Student: The target is CsgE, a curli production assembly/transport component from Aliidiomarina: MFTGRRSPAKWLFILFLLAPALIPGTASSQSSDIELSGLVLDRTITRFGKDFFFYYTSYWRDIPDTEGLTVVIHEQVYPQAGTRLWVEIEQETIFQTYFGRRHSDVKKVAEQAILISLDRVADLKARAVADSILQQLQ

The starting nanobody, numbered sequentially, is: QVQLQESGGGLVQAGGSLRLSCAGSGRNVIFRGMAWFRQAPGKEREFVSSITLATGGTVYRDSVKGRFTIARDNAANAVYLQMNSLKPEDTAVYYCAALDAVTNAVYWGQGTQVTVSS

Here is the predicted structure of the unmutated complex.
Amino acid sequence: MFTGRRSPAKWLFILFLLAPALIPGTASSQSSDIELSGLVLDRTITRFGKDFFFYYTSYWRDIPDTEGLTVVIHEQVYPQAGTRLWVEIEQETIFQTYFGRRHSDVKKVAEQAILISLDRVADLKARAVADSILQQLQ
Amino acid sequence: QVQLQESGGGLVQAGGSLRLSCAGSGRNVIFRGMAWFRQAPGKEREFVSSITLATGGTVYRDSVKGRFTIARDNAANAVYLQMNSLKPEDTAVYYCAALDAVTNAVYWGQGTQVTVSS
């Protein structure tokens, strides 16, 4: 019978003591609010690629529920033909583009990539929920 | 060429609500995703919300989650943003963006002003 008068006050008190002591100095805009977003790896090598990475990550930072996702931004330079840039999310290429010596509007390219990435994030969230449900039915 | 038209912006008091609409003016374009972005004066454009048109999957910026709702009307090639519990920090020009299902081209609207007074 768990109705004993020995209340678990000591373990509740321990929880209270631990929470305040761990957080104050690191509150920094958020103690329990340390935001964990998905990792974006920069494998770019050109100025365009670095600018793309900058714009992409500025948007990616705003997207929640990306914890545990890995994004890799790649480039391959072909000295006489131009550069291929592509974005992988969880090892799947979701976006690619080619640019040469003629300019490209890097901000527009990054906007395209982030919109495609948003579609992928929504899909990954839906699949994770479905997998969790199927696991419960076993 | 595809044109997106936003509507529904205006002036509203803090705590109030607005509903933004965005519709495409092109008969031969099918969108796979639509999103709202916003830009306040002197700031970078920022993501607000998106919806995948095939599945209805949504993504929200943290600061609007629970207050804003994005919804789709696939027959109208349109998206809506219901904005509740508005705050002065929501003041911005709101832009609609759409992703072409075939080409992955991005189309932008011209924007609609939302102003939230305290």

Tutor: The structures here are computed, and every effect on binding is a prediction drawn from them, not a measurement.

Student: Would changing the binder's leucine 99 to aspartate give a firmer hold?

Tutor: No, the predicted hold is about the same. Leu99 in CDR3 rests against target Ile116, whereas Asp99 hydrogen-bonds to target Ser132 with the binder in a different pose. The starting design remains the running best.

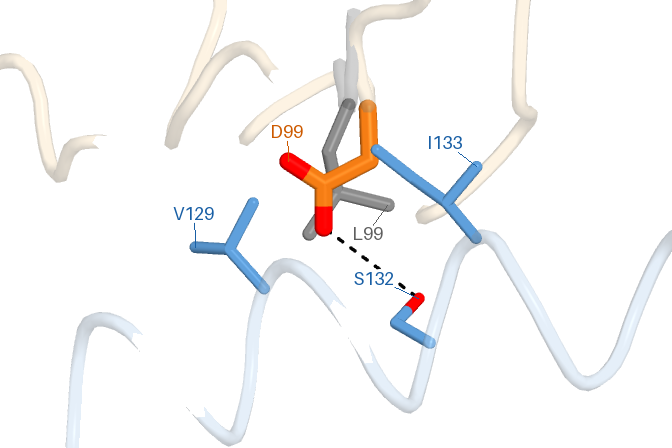
Leucine 99 to aspartate near target Val129, Ser132 and Ile133, with the old binder overlaid on the new pose (old side chain gray, new orange, target blue). Throughout, dashed lines are the polar contacts of just the one model drawn; some don't hold up in repeat predictions, and the text doesn't count them.

Student: How do you rate valine 59 to glutamine with asparagine 104 to alanine?

Tutor: Harmful, the predictions suggest. Val59 in CDR2 lies against target Leu118 and Ala122, while Asn104 in CDR3 touches target Ile116 and makes a backbone hydrogen bond to Gln112. The mutant cannot be placed reliably. Polar glutamine may suit that hydrophobic patch poorly, but neither change is tested alone.

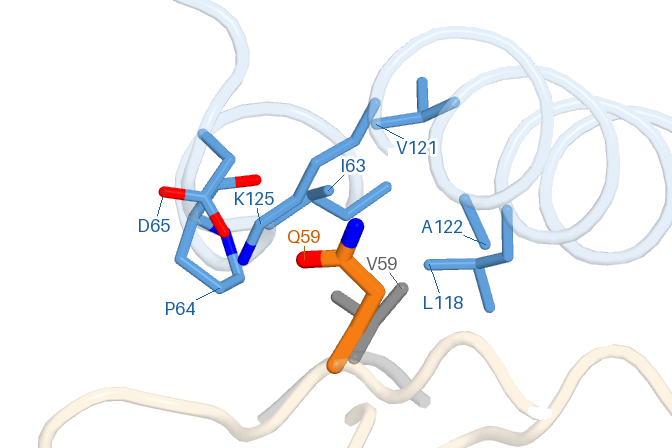
Valine 59 to glutamine, with target Leu118 and Ala122.

Student: Which binds more strongly, arginine 32 to serine or the running best?

Tutor: The running best, by a wide predicted margin. Arg32 in CDR1 forms a salt bridge with target Asp119. Short, uncharged serine cannot replace it, which may be why no dependable pose emerges.

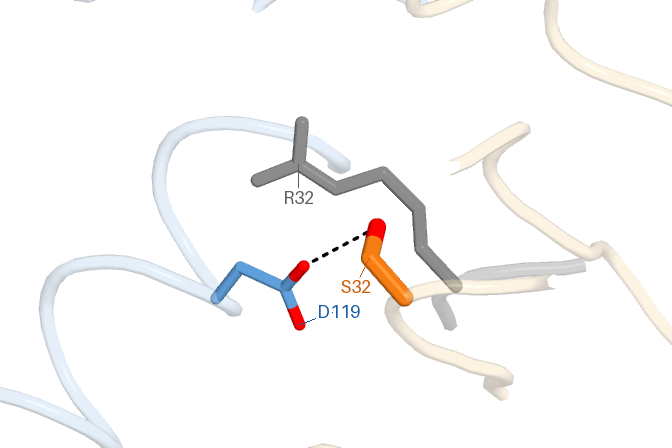
Arginine 32 to serine, with target Asp119.

Student: Would valine 59 to leucine tighten the grip?

Tutor: Yes, a firmer grip is predicted. Leu59 keeps valine's contacts with target Leu118 and Ala122 and adds Pro64 and Val121, so its extra length seems to fill the space between a target loop and helix. Binder Phe47 gains target Pro64 and binder Ala97 gains target Leu115, though binder Ser50 loses its packing against target Leu118. Leu59 is carried forward.

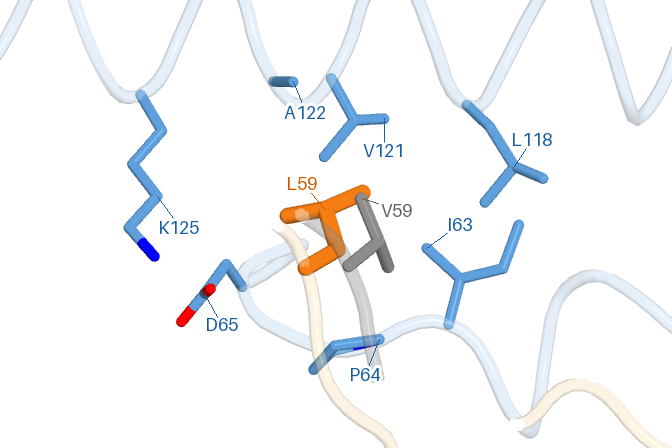
Valine 59 to leucine, with target Pro64, Leu118, Val121 and Ala122.

Student: What is your rating of glycine 57 to tyrosine with leucine 59 to valine?

Tutor: Most likely harmful, as modelled. Gly57 in CDR2 only grazes target Ala122, while Tyr57 lies against Ala122 and Lys125. But Val59 now meets just the target loop, at Ile63 and Pro64, and binder Thr52 loses its hydrogen bond to target Asp119. Giving up leucine could explain the decline by itself.

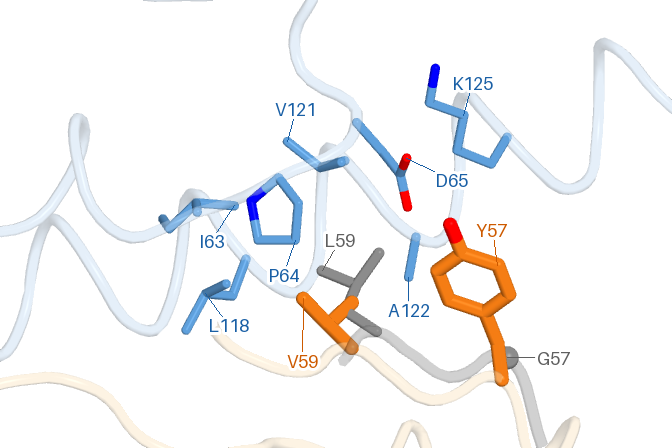
Glycine 57 to tyrosine and leucine 59 to valine, with target Pro64, Ala122 and Lys125.

Student: How does leucine 59 to tryptophan rank against the running best?

Tutor: The running best is predicted to bind far more strongly. Leu59 fits among target Pro64, Leu118, Val121 and Ala122, whereas the mutant finds no convincing placement. Tryptophan's double ring is probably too bulky for that space.

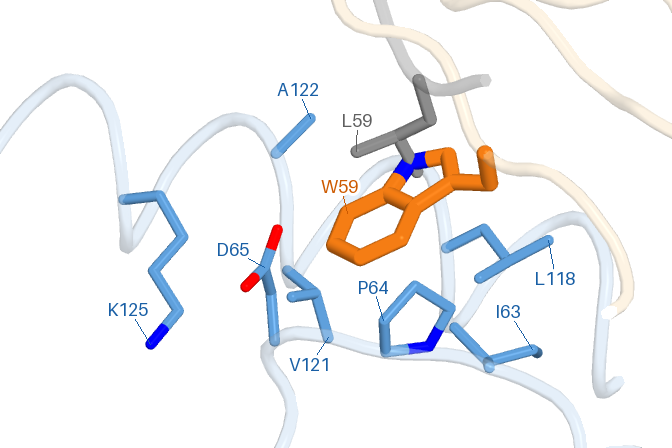
Leucine 59 to tryptophan, with target Pro64, Leu118 and Val121.

Student: With arginine 32 to methionine, would the binder hold on more firmly?

Tutor: No, less firmly, by the predictions. Met32 still reaches target Asp119, but plain contact replaces the salt bridge. Alongside the serine result, this suggests that the positive charge matters and length alone is not enough.

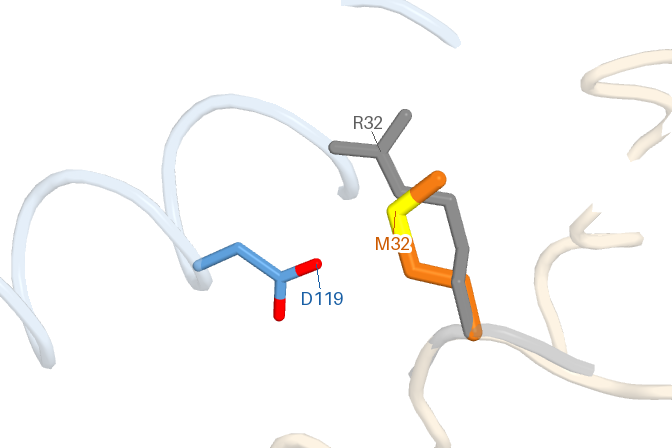
Arginine 32 to methionine near target Asp119, with the old binder overlaid on the new pose.

Student: How would you judge asparagine 104 to leucine?

Tutor: It is expected to be beneficial. Leu104 keeps the backbone hydrogen bond to target Gln112, which needs no polar side chain on the binder, and loses asparagine's contact with target Ile116. These contacts do not explain the gain. Leu104 joins Leu59 in the running best.

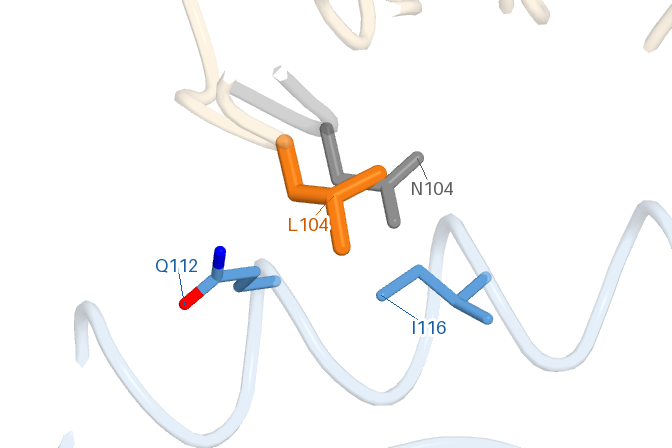
Asparagine 104 to leucine, with target Gln112 and Ile116.

Student: Against this running best, where does leucine 59 to valine rank?

Tutor: Far lower in predicted binding. Both side chains touch target Leu118, Val121 and Ala122, but the surroundings shift. Binder Phe47 trades target Pro64 for Ile63, and binder Ala97 and Leu99 lose target Leu115. Despite added packing by binder Arg32 and Arg61, shorter valine may seat the binder less well.

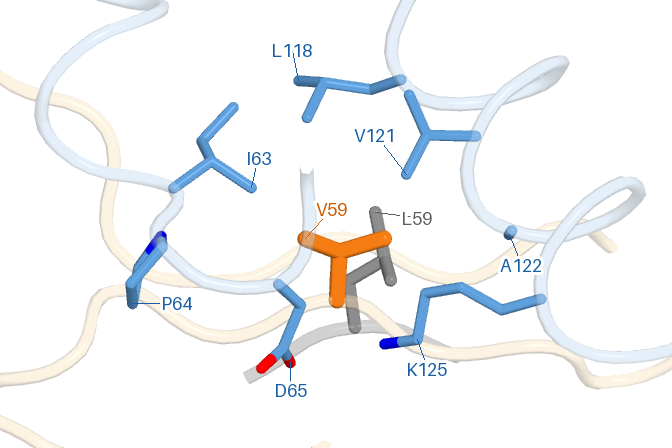
Leucine 59 to valine, with target Leu118, Val121 and Ala122.

Student: Would serine 50 to aspartate with leucine 104 to methionine strengthen the hold?

Tutor: No, the computed hold is much weaker. Ser50 in CDR2 skims target Leu118, and Leu104 has its backbone bond to target Gln112; the mutant has no trustworthy pose. Burying a charge beside leucine is a plausible cause, though methionine may contribute.

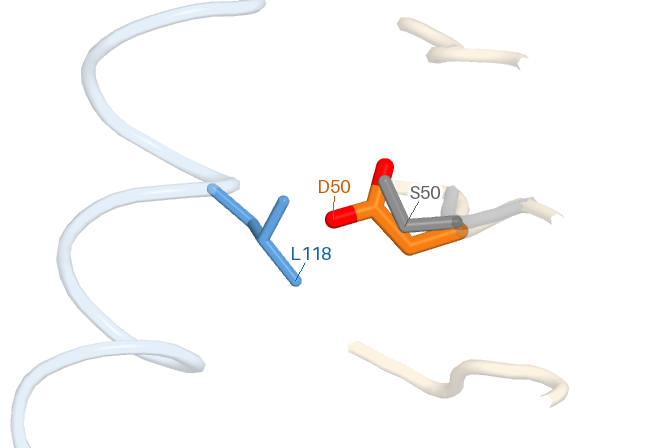
Serine 50 to aspartate near target Leu118, with the mutant overlaid on the earlier pose.

Student: How does leucine 59 to isoleucine rate?

Tutor: Harmful to predicted binding. Ile59 retains target Leu118, Val121 and Ala122 and adds Ile63 and Pro64, yet binder Phe47 loses target Pro64 and binder Leu99 loses target Leu115. Like valine, isoleucine branches next to the backbone, a shape that may disturb its neighbours.

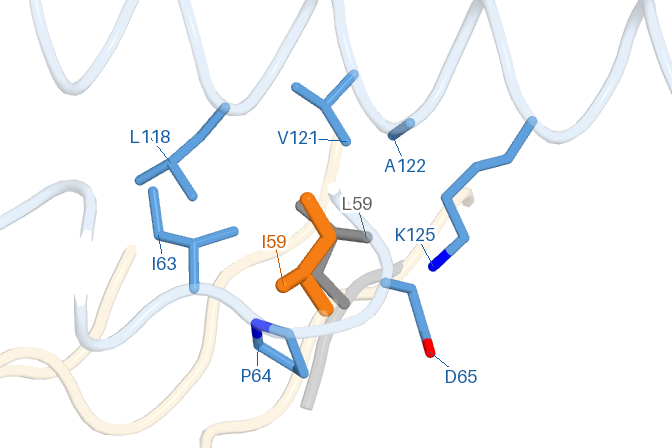
Leucine 59 to isoleucine, with target Ile63, Pro64 and Leu118.

Student: Which is stronger, the running best or arginine 32 to valine with alanine 97 to tyrosine?

Tutor: The running best is modelled as far stronger. Valine cannot make Arg32's salt bridge to target Asp119, and tyrosine may crowd target Leu115, where small Ala97 of CDR3 fits. With paired changes and no reliable pose, their effects cannot be separated.

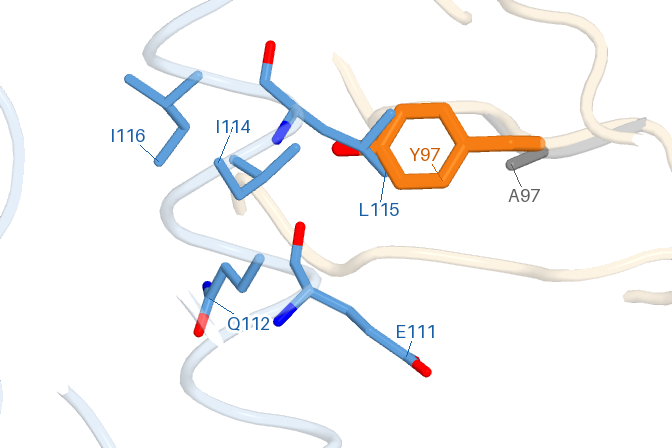
Alanine 97 to tyrosine near target Leu115, with the mutant overlaid on the earlier pose.

Student: With Leu104 now present, would glycine 57 to tyrosine plus leucine 59 to valine hold more firmly?

Tutor: No, the expected hold is far weaker. Tyr57 again reaches target Ala122 and Lys125, but Val59 leaves the target helix for Pro64, and binder Thr52 loses its bond to target Asp119. A new salt bridge from binder Arg45 to target Glu111 does not compensate. Valine alone is already very costly, so tyrosine's share is unclear.

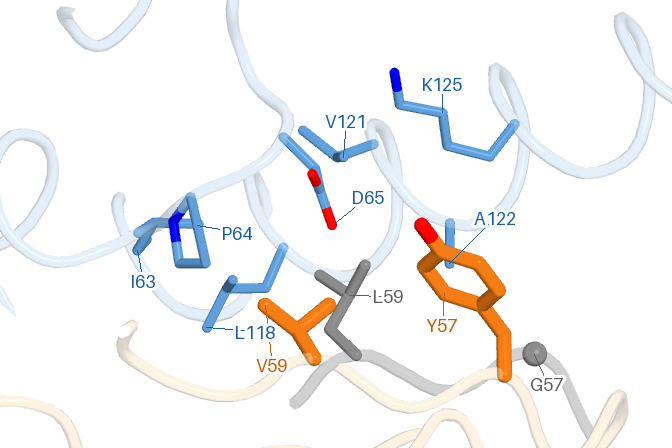
Glycine 57 to tyrosine and leucine 59 to valine, with target Pro64, Ala122 and Lys125.

Student: How do you rate leucine 59 to isoleucine with valine 106 to leucine?

Tutor: Very harmful, according to the predictions. Ile59 adds target Pro64 as binder Phe47 loses it. In CDR3, Leu106 keeps valine's contacts with target Gln112 and Leu115 and adds Glu111. The drop exceeds that for isoleucine alone, suggesting that the larger residue at 106 fits poorly, at least in this pairing.

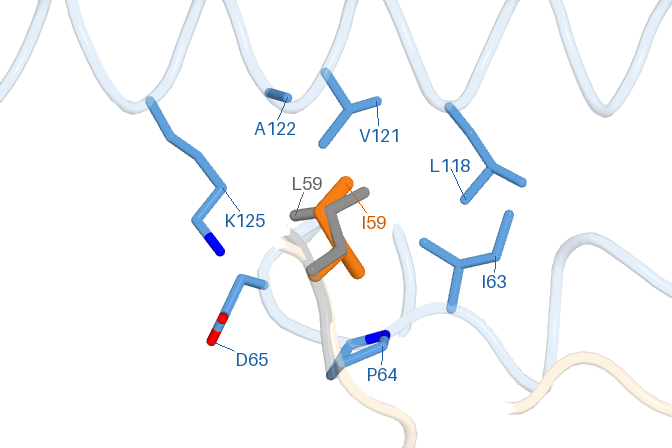
Leucine 59 to isoleucine, with target Pro64, Leu118 and Val121.

Student: Where does threonine 52 to asparagine stand against the running best?

Tutor: Far behind in computed binding. Thr52 in CDR2 both hydrogen-bonds to target Asp119 and nestles against it, whereas Asn52 hardly makes contact. Asparagine can donate hydrogen bonds too, so the exact placement of threonine's hydroxyl probably matters.

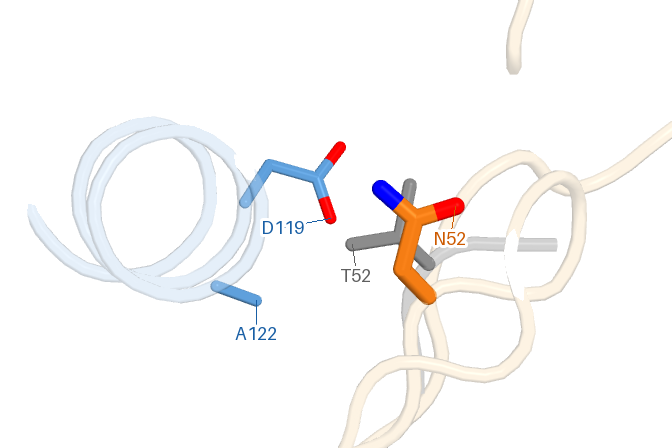
Threonine 52 to asparagine, with target Asp119 and Ala122.

Student: Would alanine 35 to serine with glycine 57 to leucine give a firmer hold?

Tutor: Yes, it is predicted to be firmer. Ser35 in CDR1, like alanine, only brushes target Leu115 and Leu118. Leu57 turns glycine's glancing contact into packing against target Ala122 and Ala126, and binder Phe47 gains a backbone hydrogen bond to target Asp62. Covering those nonpolar alanines plausibly helps, but neither change is isolated. Both are carried forward.

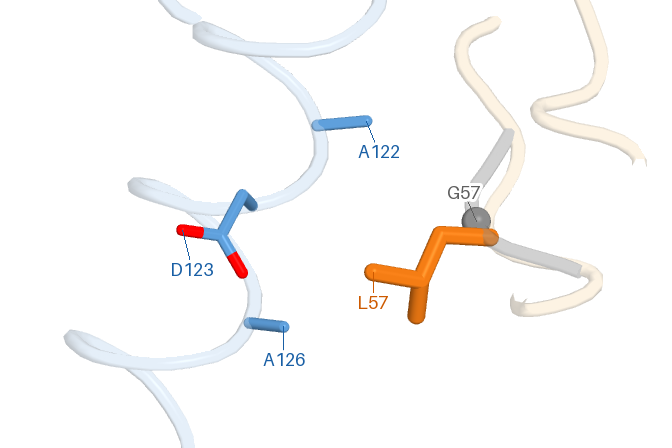
Glycine 57 to leucine, with target Ala122, Asp123 and Ala126.

Student: What is your rating of valine 106 to threonine?

Tutor: Very harmful, as modelled. Thr106 still touches target Gln112 and Leu115, but swaps a methyl for a hydroxyl, probably unwelcome beside leucine. Binder Phe47 loses its bond to target Asp62 and binder Thr52 its packing against target Asp119, although binder Arg45 gains a salt bridge to target Glu111. Val106 stays.

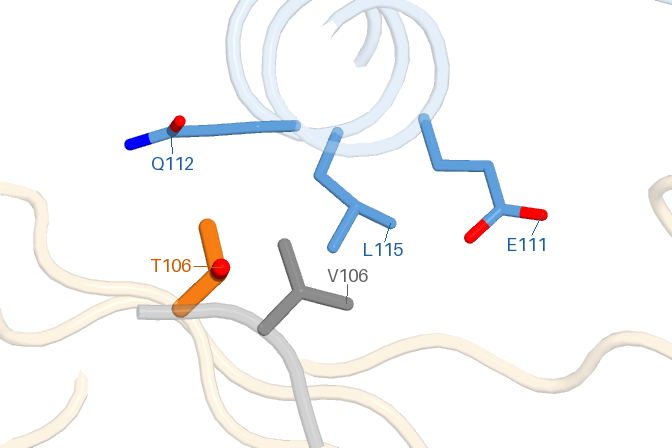
Valine 106 to threonine, with target Glu111, Gln112 and Leu115.

Student: Which design is best overall?

Tutor: The one combining alanine 35 to serine, glycine 57 to leucine, valine 59 to leucine and asparagine 104 to leucine. It has a confidently modelled interface and far better predicted binding than the start: QVQLQESGGGLVQAGGSLRLSCAGSGRNVIFRGMSWFRQAPGKEREFVSSITLATGLTLYRDSVKGRFTIARDNAANAVYLQMNSLKPEDTAVYYCAALDAVTLAVYWGQGTQVTVSS

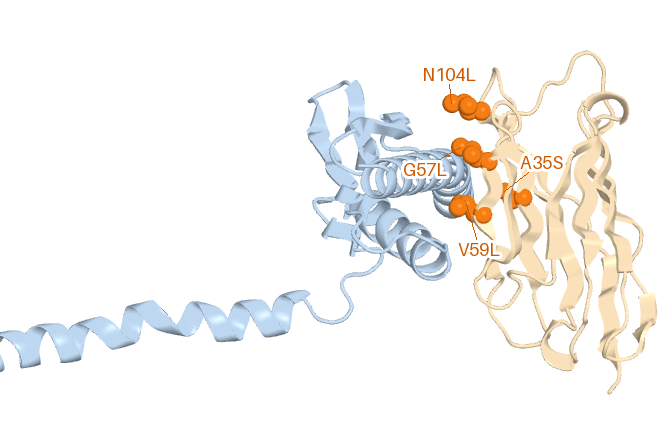
The final complex, with the target pale blue, the binder pale orange and side chains differing from the start as orange spheres.

Student: So what does this target want from a binder?

Tutor: The predictions favor closely fitted hydrophobic cover along the target helix from Leu115 to Ala126. On the binder, that means leucine at 59, valine at 106, and probably a small residue at 97 and leucine at 57. Target Asp119 is best served by binder Arg32's charge and Thr52's hydroxyl. Leucine is also favored at binder position 104, for reasons unclear.

The binder's framework supplies further contacts, untested by changes: Phe37 meets target Tyr59 and Leu115, Phe47 meets target Pro64 and Leu118, Trp108 bonds to target Glu111, and Arg61 and Lys65 pair with target Asp62 and Asp65.

The predictions argue against replacing either partner of target Asp119, against very bulky or beta-branched residues at binder position 59, and against polarity at 106. Less certainly, since they come in paired changes, they also disfavor a charge at 50 and bulk at 97.